# Nanobody substitutions against a carrier domain-containing protein

Target, a carrier domain-containing protein: MDPVHDHVITVLTEKFDIPAEDIAPGTTLTELGLDSLAVTELLVTLQEQYAVGPPDDAVTGDATPEDVAALVRKLQSGEQRPAGQGTPE

Starting nanobody (VHH, numbered sequentially along the chain): QLQLVESGGGLVQAGGSMRLSCAASRNIDFYFMGWHRQAPGKQRELVAKILRRRIIYADSVKGRFTISRDNTKNTVYLQMNSLKVEDTAVYYCAARDRDTGELYWGQGTQVTVSS

Here is the predicted structure of the unmutated complex.
Amino acid sequence: MDPVHDHVITVLTEKFDIPAEDIAPGTTLTELGLDSLAVTELLVTLQEQYAVGPPDDAVTGDATPEDVAALVRKLQSGEQRPAGQGTPE
Amino acid sequence: QLQLVESGGGLVQAGGSMRLSCAASRNIDFYFMGWHRQAPGKQRELVAKILRRRIIYADSVKGRFTISRDNTKNTVYLQMNSLKVEDTAVYYCAARDRDTGELYWGQGTQVTVSS
Repeated sequence: MDPVHDHVITVLTEKFDIPAEDIAPGTTLTELGLDSLAVTELLVTLQEQYAVGPPDDAVTGDATPEDVAALVRKLQSGEQRPAGQGTPE
Repeated sequence: QLQLVESGGGLVQAGGSMRLSCAASRNIDFYFMGWHRQAPGKQRELVAKILRRRIIYADSVKGRFTISRDNTKNTVYLQMNSLKVEDTAVYYCAARDRDTGELYWGQGTQVTVSS
């Protein structure tokens, strides 16, 4: 139902060759076979696609696709300040 | 409630082999079955997992460990060959429900590899 979550699943299946049938609720990125480099590539891909900056905290393979989607939605809402944004007075 | 019982752990010399078993109380076809381990002072880590069309291994065990299943016995195995001292850990069977994502753990079995 969440479009961002659906897109995260699409990136996992199309870019990382992860069959959708391997993804259960709560399955972590490590359980799907992503190493730390692949997790970084996933995050960079999503940052570029959604035009968002990096998260405040590191994302590890312990994250689920749902966790990644929630993070992207949080970054879209502007809850984290982009680098270089000026402060008003 | 899914119950998982590991067996087969113990003491083995480096270079040796050991097979762990995990008996499940229900039909394992409904779960993604796997093995994790936790060495003293370290976080629990994935060792091997059976997905629908793929098997995932940690890099540290590739080529040495083999996960397999016997659906008629509702049992999953971990064959461990060429064991190293760094393989010393408590090994846990894990099952994740394919539909709900509910995660179940066994009680663990100690594997100790001596030099």

Nothing here was measured experimentally; all structures and binding outcomes are predictions.

## F32R/R53T/R54F

For F32R/R53T/R54F, the predicted result was a large loss of binding relative to the starting design. Binder F32 in CDR1 had rested against target D22 and A24, while R53 and R54 in CDR2 formed salt bridges with target E21 and D22, respectively. The variant could not be placed reliably, plausibly because threonine and phenylalanine cannot pair with those acidic side chains.

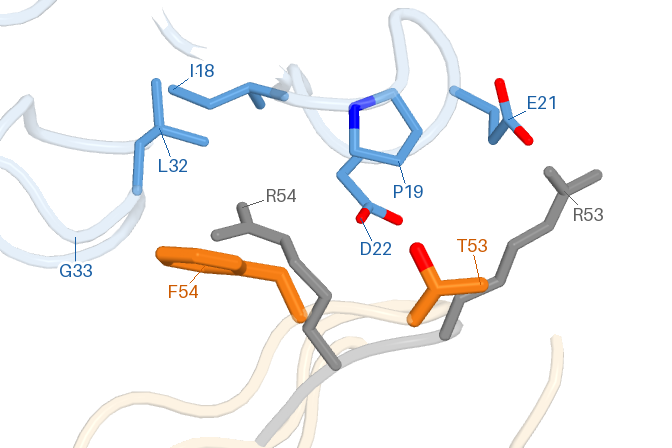
R54F and R53T near target P19, E21, D22 and L32, with old side chains gray, new ones orange and target residues blue. In every panel, a dashed line is a polar contact in that particular model; the text follows the consensus of the predictions, so the two can differ.

## F32S/I56P/G101D

F32S/I56P/G101D was strongly unfavorable for modelled binding and left the binder's position uncertain. Serine removed the ring at binder position 32. Proline, which restricts the backbone, replaced an isoleucine lying against target L32 and G33, and aspartate added charge where G101 had grazed target P25. Any of these could have contributed.

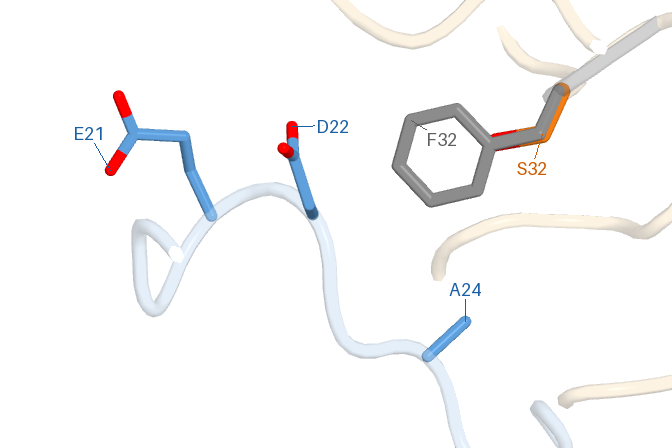
F32S overlaid on the earlier pose, with target E21, D22 and A24.

## F32L/R96H

The computed effect of F32L/R96H on binding was very unfavorable. Binder R96 in CDR3 had stretched along target A24, G26 and T27, hydrogen-bonded to the G26 backbone and formed a salt bridge with E31. Histidine, shorter and mostly neutral, probably could not do all this, although the F32 ring was also lost. No dependable pose emerged.

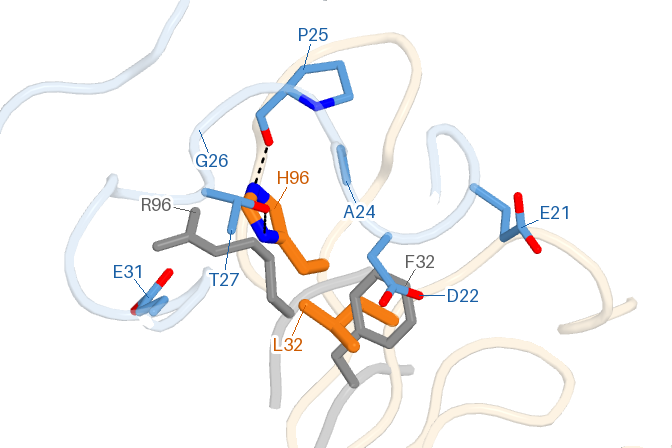
R96H and F32L with target D22, A24, G26, T27 and E31.

## L51Y/D97Y/R98L

Following L51Y/D97Y/R98L, the complex showed severely impaired predicted binding. Binder L51 had sat against target D22, whereas D97 and R98 only skimmed the target around A24. Tyrosine may have been too bulky at position 51, but the variant's placement was too uncertain to confirm this.

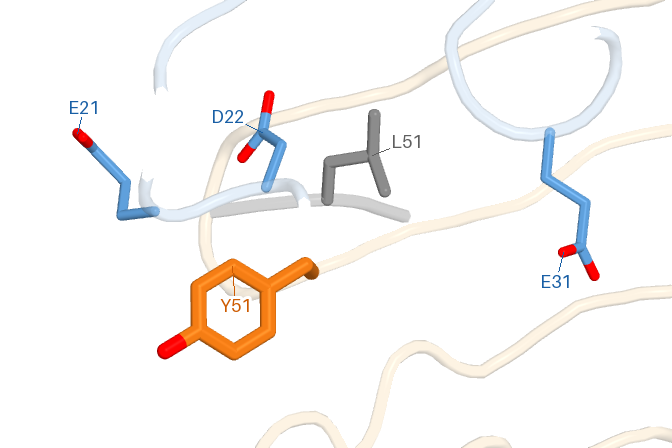
L51Y superposed on the earlier pose, with target E21, D22 and E31.

## L51Y/R53K

Predicted binding for L51Y/R53K fell far below that of the best design so far, still the starting sequence. Lysine kept the charge with which binder R53 had engaged target E21, so crowding by Y51 near target D22 was again a candidate cause. Without a reliable pose, lysine's shorter reach could not be excluded.

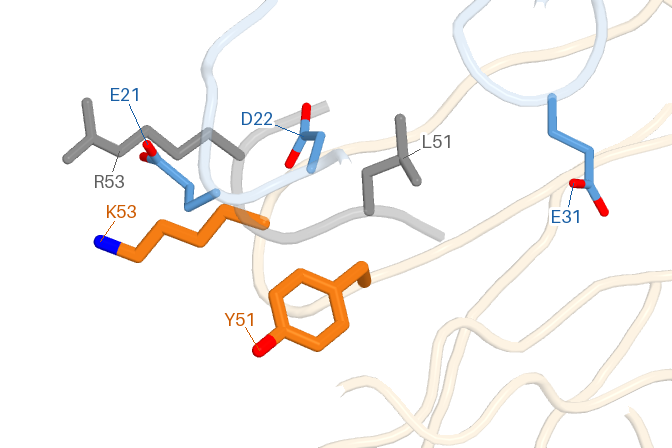
L51Y and R53K overlaid on the earlier pose, with target E21, D22 and E31.

## R54F/I56E

R54F/I56E was highly unfavorable for computed binding, and no clear arrangement emerged. Besides pairing with target D22, binder R54 had contacted target P19 and hydrogen-bonded to the L32 backbone. Phenylalanine can supply neither polar interaction, and glutamate at binder position 56 probably suited the nonpolar contact with target L32 poorly.

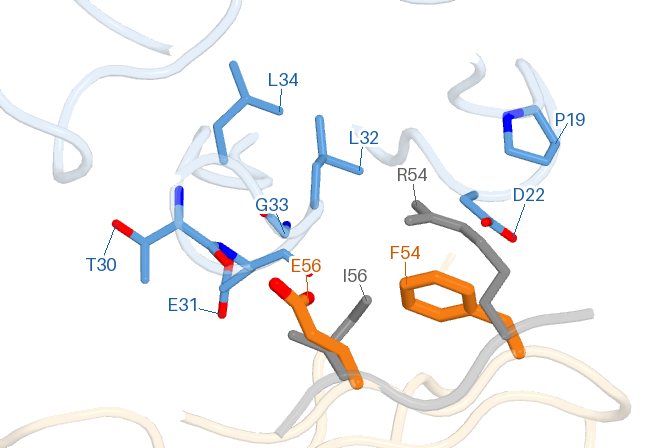
R54F and I56E placed on the earlier pose, with target P19, D22, L32 and G33.

## L51H/D97V

The expected effect of L51H/D97V was a sharp drop in binding. Histidine put a polar ring in place of the binder leucine beside target D22, while valine replaced an aspartate at the margin, near target A24. The pose was unresolved, but position 51 had more contact to lose.

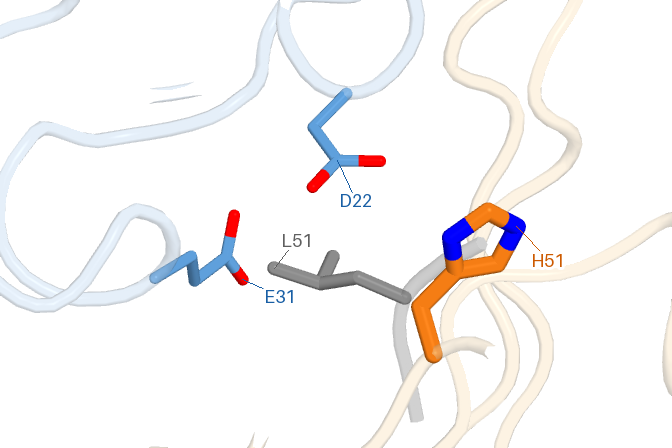
L51H with target D22 and E31.

## F32T/G101V

After F32T/G101V, modelled binding was greatly impaired and the binder had no convincing placement. Threonine probably covered target D22 and A24 less well than phenylalanine had. Valine may also have restricted the binder's CDR3 near target P25, where glycine had allowed more backbone freedom.

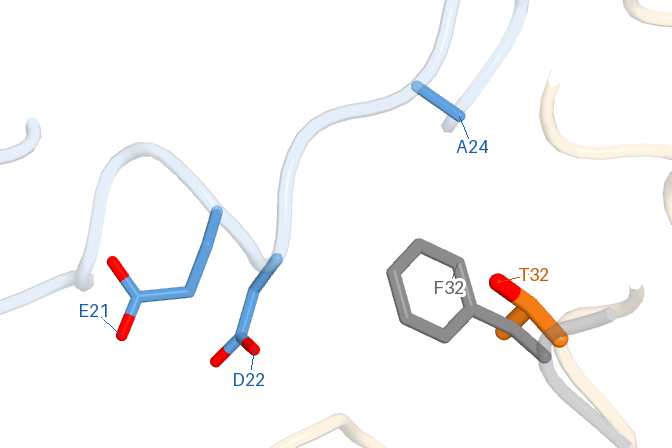
F32T superposed on the earlier pose, with target E21, D22 and A24.

## L51H/T100V

For L51H/T100V, the prediction was a large loss of binding, with no trustworthy pose. Binder T100 had only brushed target P25. L51H had now fared badly with different partners, suggesting that the space beside target D22 favored leucine.

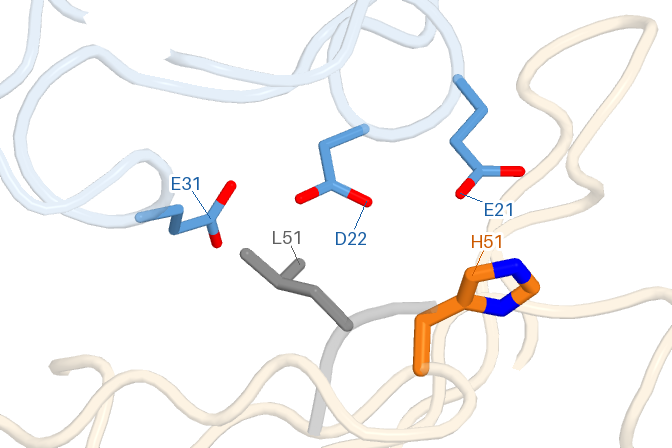
L51H with target E21, D22 and E31.

## R96H/D99L/G101S

R96H/D99L/G101S was strongly unfavorable for predicted binding and left the complex poorly defined. Binder D99 and G101 had made only glancing contact with target P25. The likelier cause was removal of the arginine that linked the target's G26 backbone and E31 side chain.

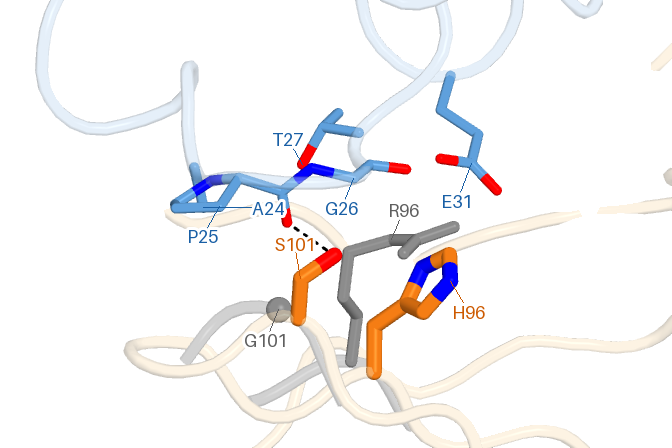
R96H and G101S with target A24, P25, G26, T27 and E31.

## K49H/I56Y/R96S

The modelled effect of K49H/I56Y/R96S on binding was very unfavorable. Binder K49 and R96 had both formed salt bridges with target E31, which histidine and serine were unlikely to maintain. Tyrosine also added bulk at the position facing target L32 and G33. The new contacts could not be established.

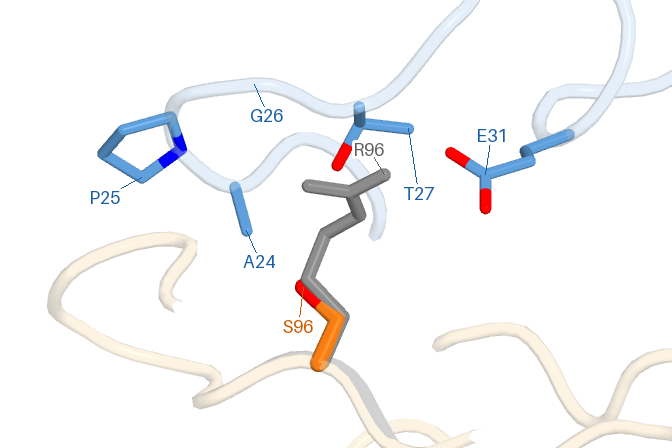
R96S overlaid on the earlier pose, with target A24, G26, T27 and E31.

## D29T/R98F/D99K

Following D29T/R98F/D99K, predicted binding was about unchanged, and the starting design was retained. Binder position 29 made no lasting target contact, and positions 98 and 99 stayed at the fringe near target P25, which may explain their tolerance. Binder R53 gained contacts with target P19, E21 and D22, with no net benefit.

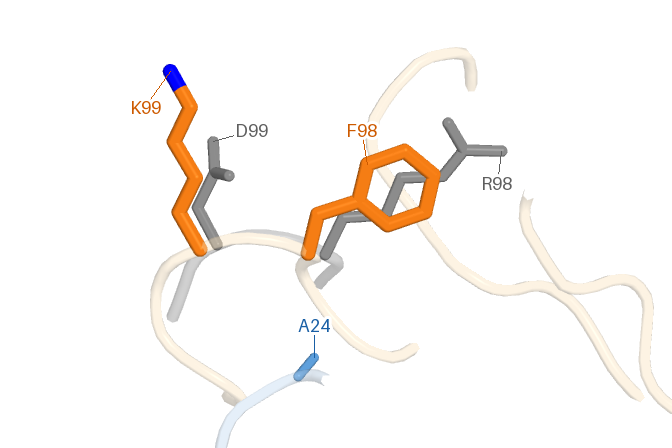
R98F and D99K with target A24.

## R53Y/I56F/D97F

For R53Y/I56F/D97F, computed binding fell below that of the best design so far. Tyrosine removed the charge that paired with target E21, and phenylalanines enlarged the binder side chains near target L32 and A24. The pose was uncertain, so lost charge and added bulk could not be told apart as causes.

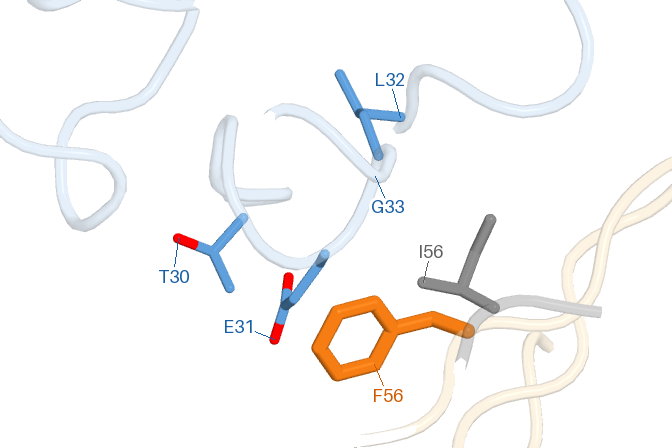
I56F with target T30, E31, L32 and G33.

## R52I/D99K/L103K

R52I/D99K/L103K was favorable for predicted binding, and all three substitutions were carried forward. Binder L103 had made no consistent contact, but K103 joined K49 and R96 in forming salt bridges with target E31. Binder I52 kept the contact with target E21 and the hydrogen bond to D22, which used the binder's backbone and so needed no arginine. K99 still only grazed target P25. The new salt bridge was a plausible contributor, though it was not tested alone.

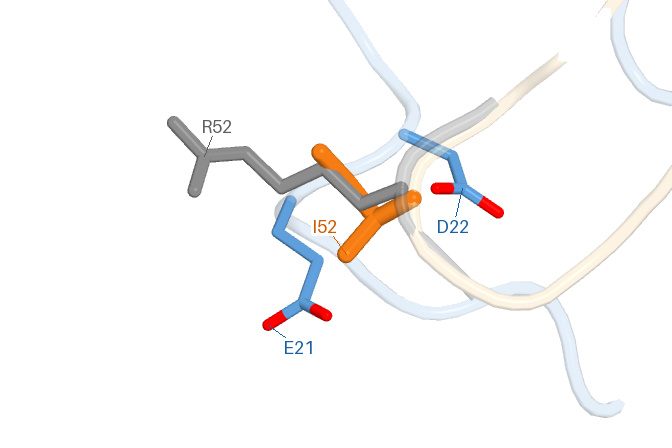
R52I with target E21 and D22.

## F32M/R53A

The computed effect of F32M/R53A on binding was unfavorable relative to the new best design. Methionine touched target D22, A24 and T27 only lightly, where phenylalanine had sat firmly against the first two. Binder A53 contacted target P19 and E21 and made a backbone hydrogen bond to D22, but the E21 salt bridge was gone. These gains apparently did not offset the losses.

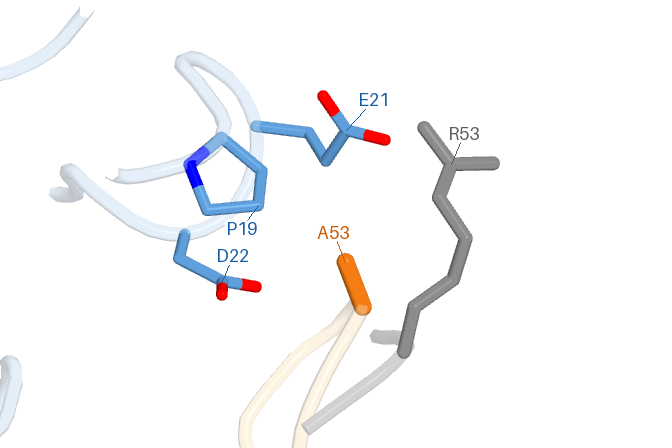
R53A with target P19, E21 and D22.

## I52R/R98P

After I52R/R98P, the complex showed impaired predicted binding. Both positions kept their contacts, and binder R53 and R96 even gained hydrogen bonds to target D22 and P25, respectively, so the contacts did not explain the loss. Isoleucine may have been preferable at position 52, or proline may have strained CDR3.

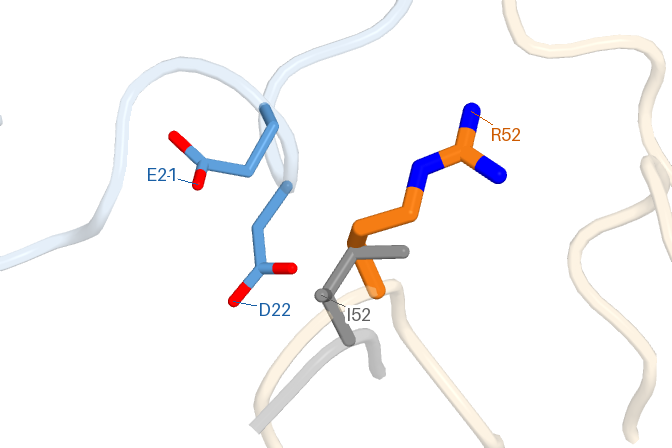
I52R with target E21 and D22.

## I55T/D97E

For I55T/D97E, the predicted result was a gain in binding over the best design so far, and both substitutions were kept. Binder position 55 had no persistent target contact before or after, and E97 skimmed target A24 as D97 had. The contacts offered no explanation, though an indirect effect on loop shape was possible.

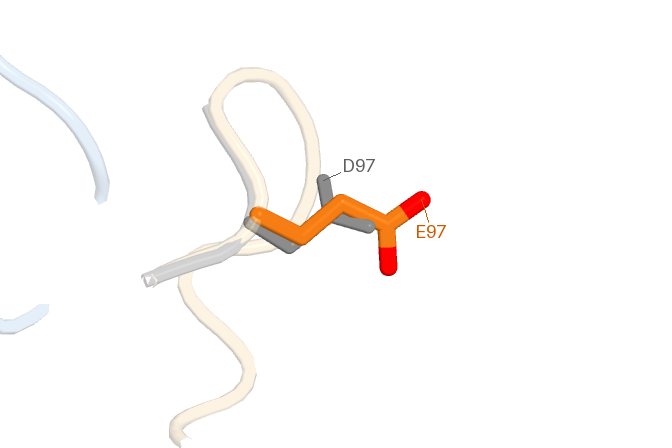
D97E, with no target residue close enough to be drawn.

## R98Y/K103S

R98Y/K103S was strongly unfavorable for modelled binding. Binder Y98 remained peripheral near target A24 and P25, while the short, neutral S103 lost the salt bridge to target E31. Extra contacts from binder R53 to target P19, E21 and D22 did not compensate. This supported a role for K103, although R98Y may have shared the cost.

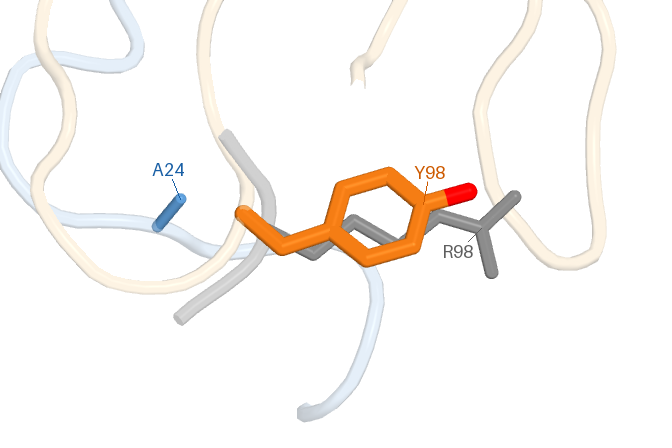
R98Y with target A24.

## Final design: R52I/I55T/D97E/D99K/L103K

The best design overall was predicted to bind far better than the start, with moderate confidence in its modelled interface.

Final sequence: QLQLVESGGGLVQAGGSMRLSCAASRNIDFYFMGWHRQAPGKQRELVAKILIRRTIYADSVKGRFTISRDNTKNTVYLQMNSLKVEDTAVYYCAARERKTGEKYWGQGTQVTVSS

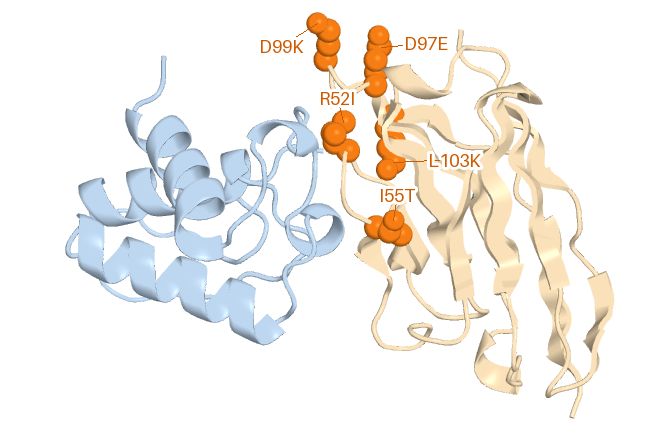
The whole final complex, with the target pale blue, the binder pale orange and side chains that differ from the start as orange spheres.

## What the target wants from a binder

The predictions favored long, positively charged side chains facing the target's acidic residues: binder K49, R96 and K103 around target E31, R53 at target E21, and R54 at target D22. The arginines at 54 and 96 also hydrogen-bonded to the target backbone.

Alongside these, the favored design used nonpolar side chains: the F32 ring against target D22 and A24, L51 against target D22, I52 beside target E21, and I56 against target L32 and G33. Framework L46 contacted target T30 and E31 but was never varied. The binder's peripheral positions 97 to 99 accepted some changes.

The predictions argued against removing the salt bridges, replacing F32, putting tyrosine or histidine at 51, or putting proline, glutamate or an aromatic residue at 56. Every variant combined substitutions, so these preferences for individual positions remain inferences.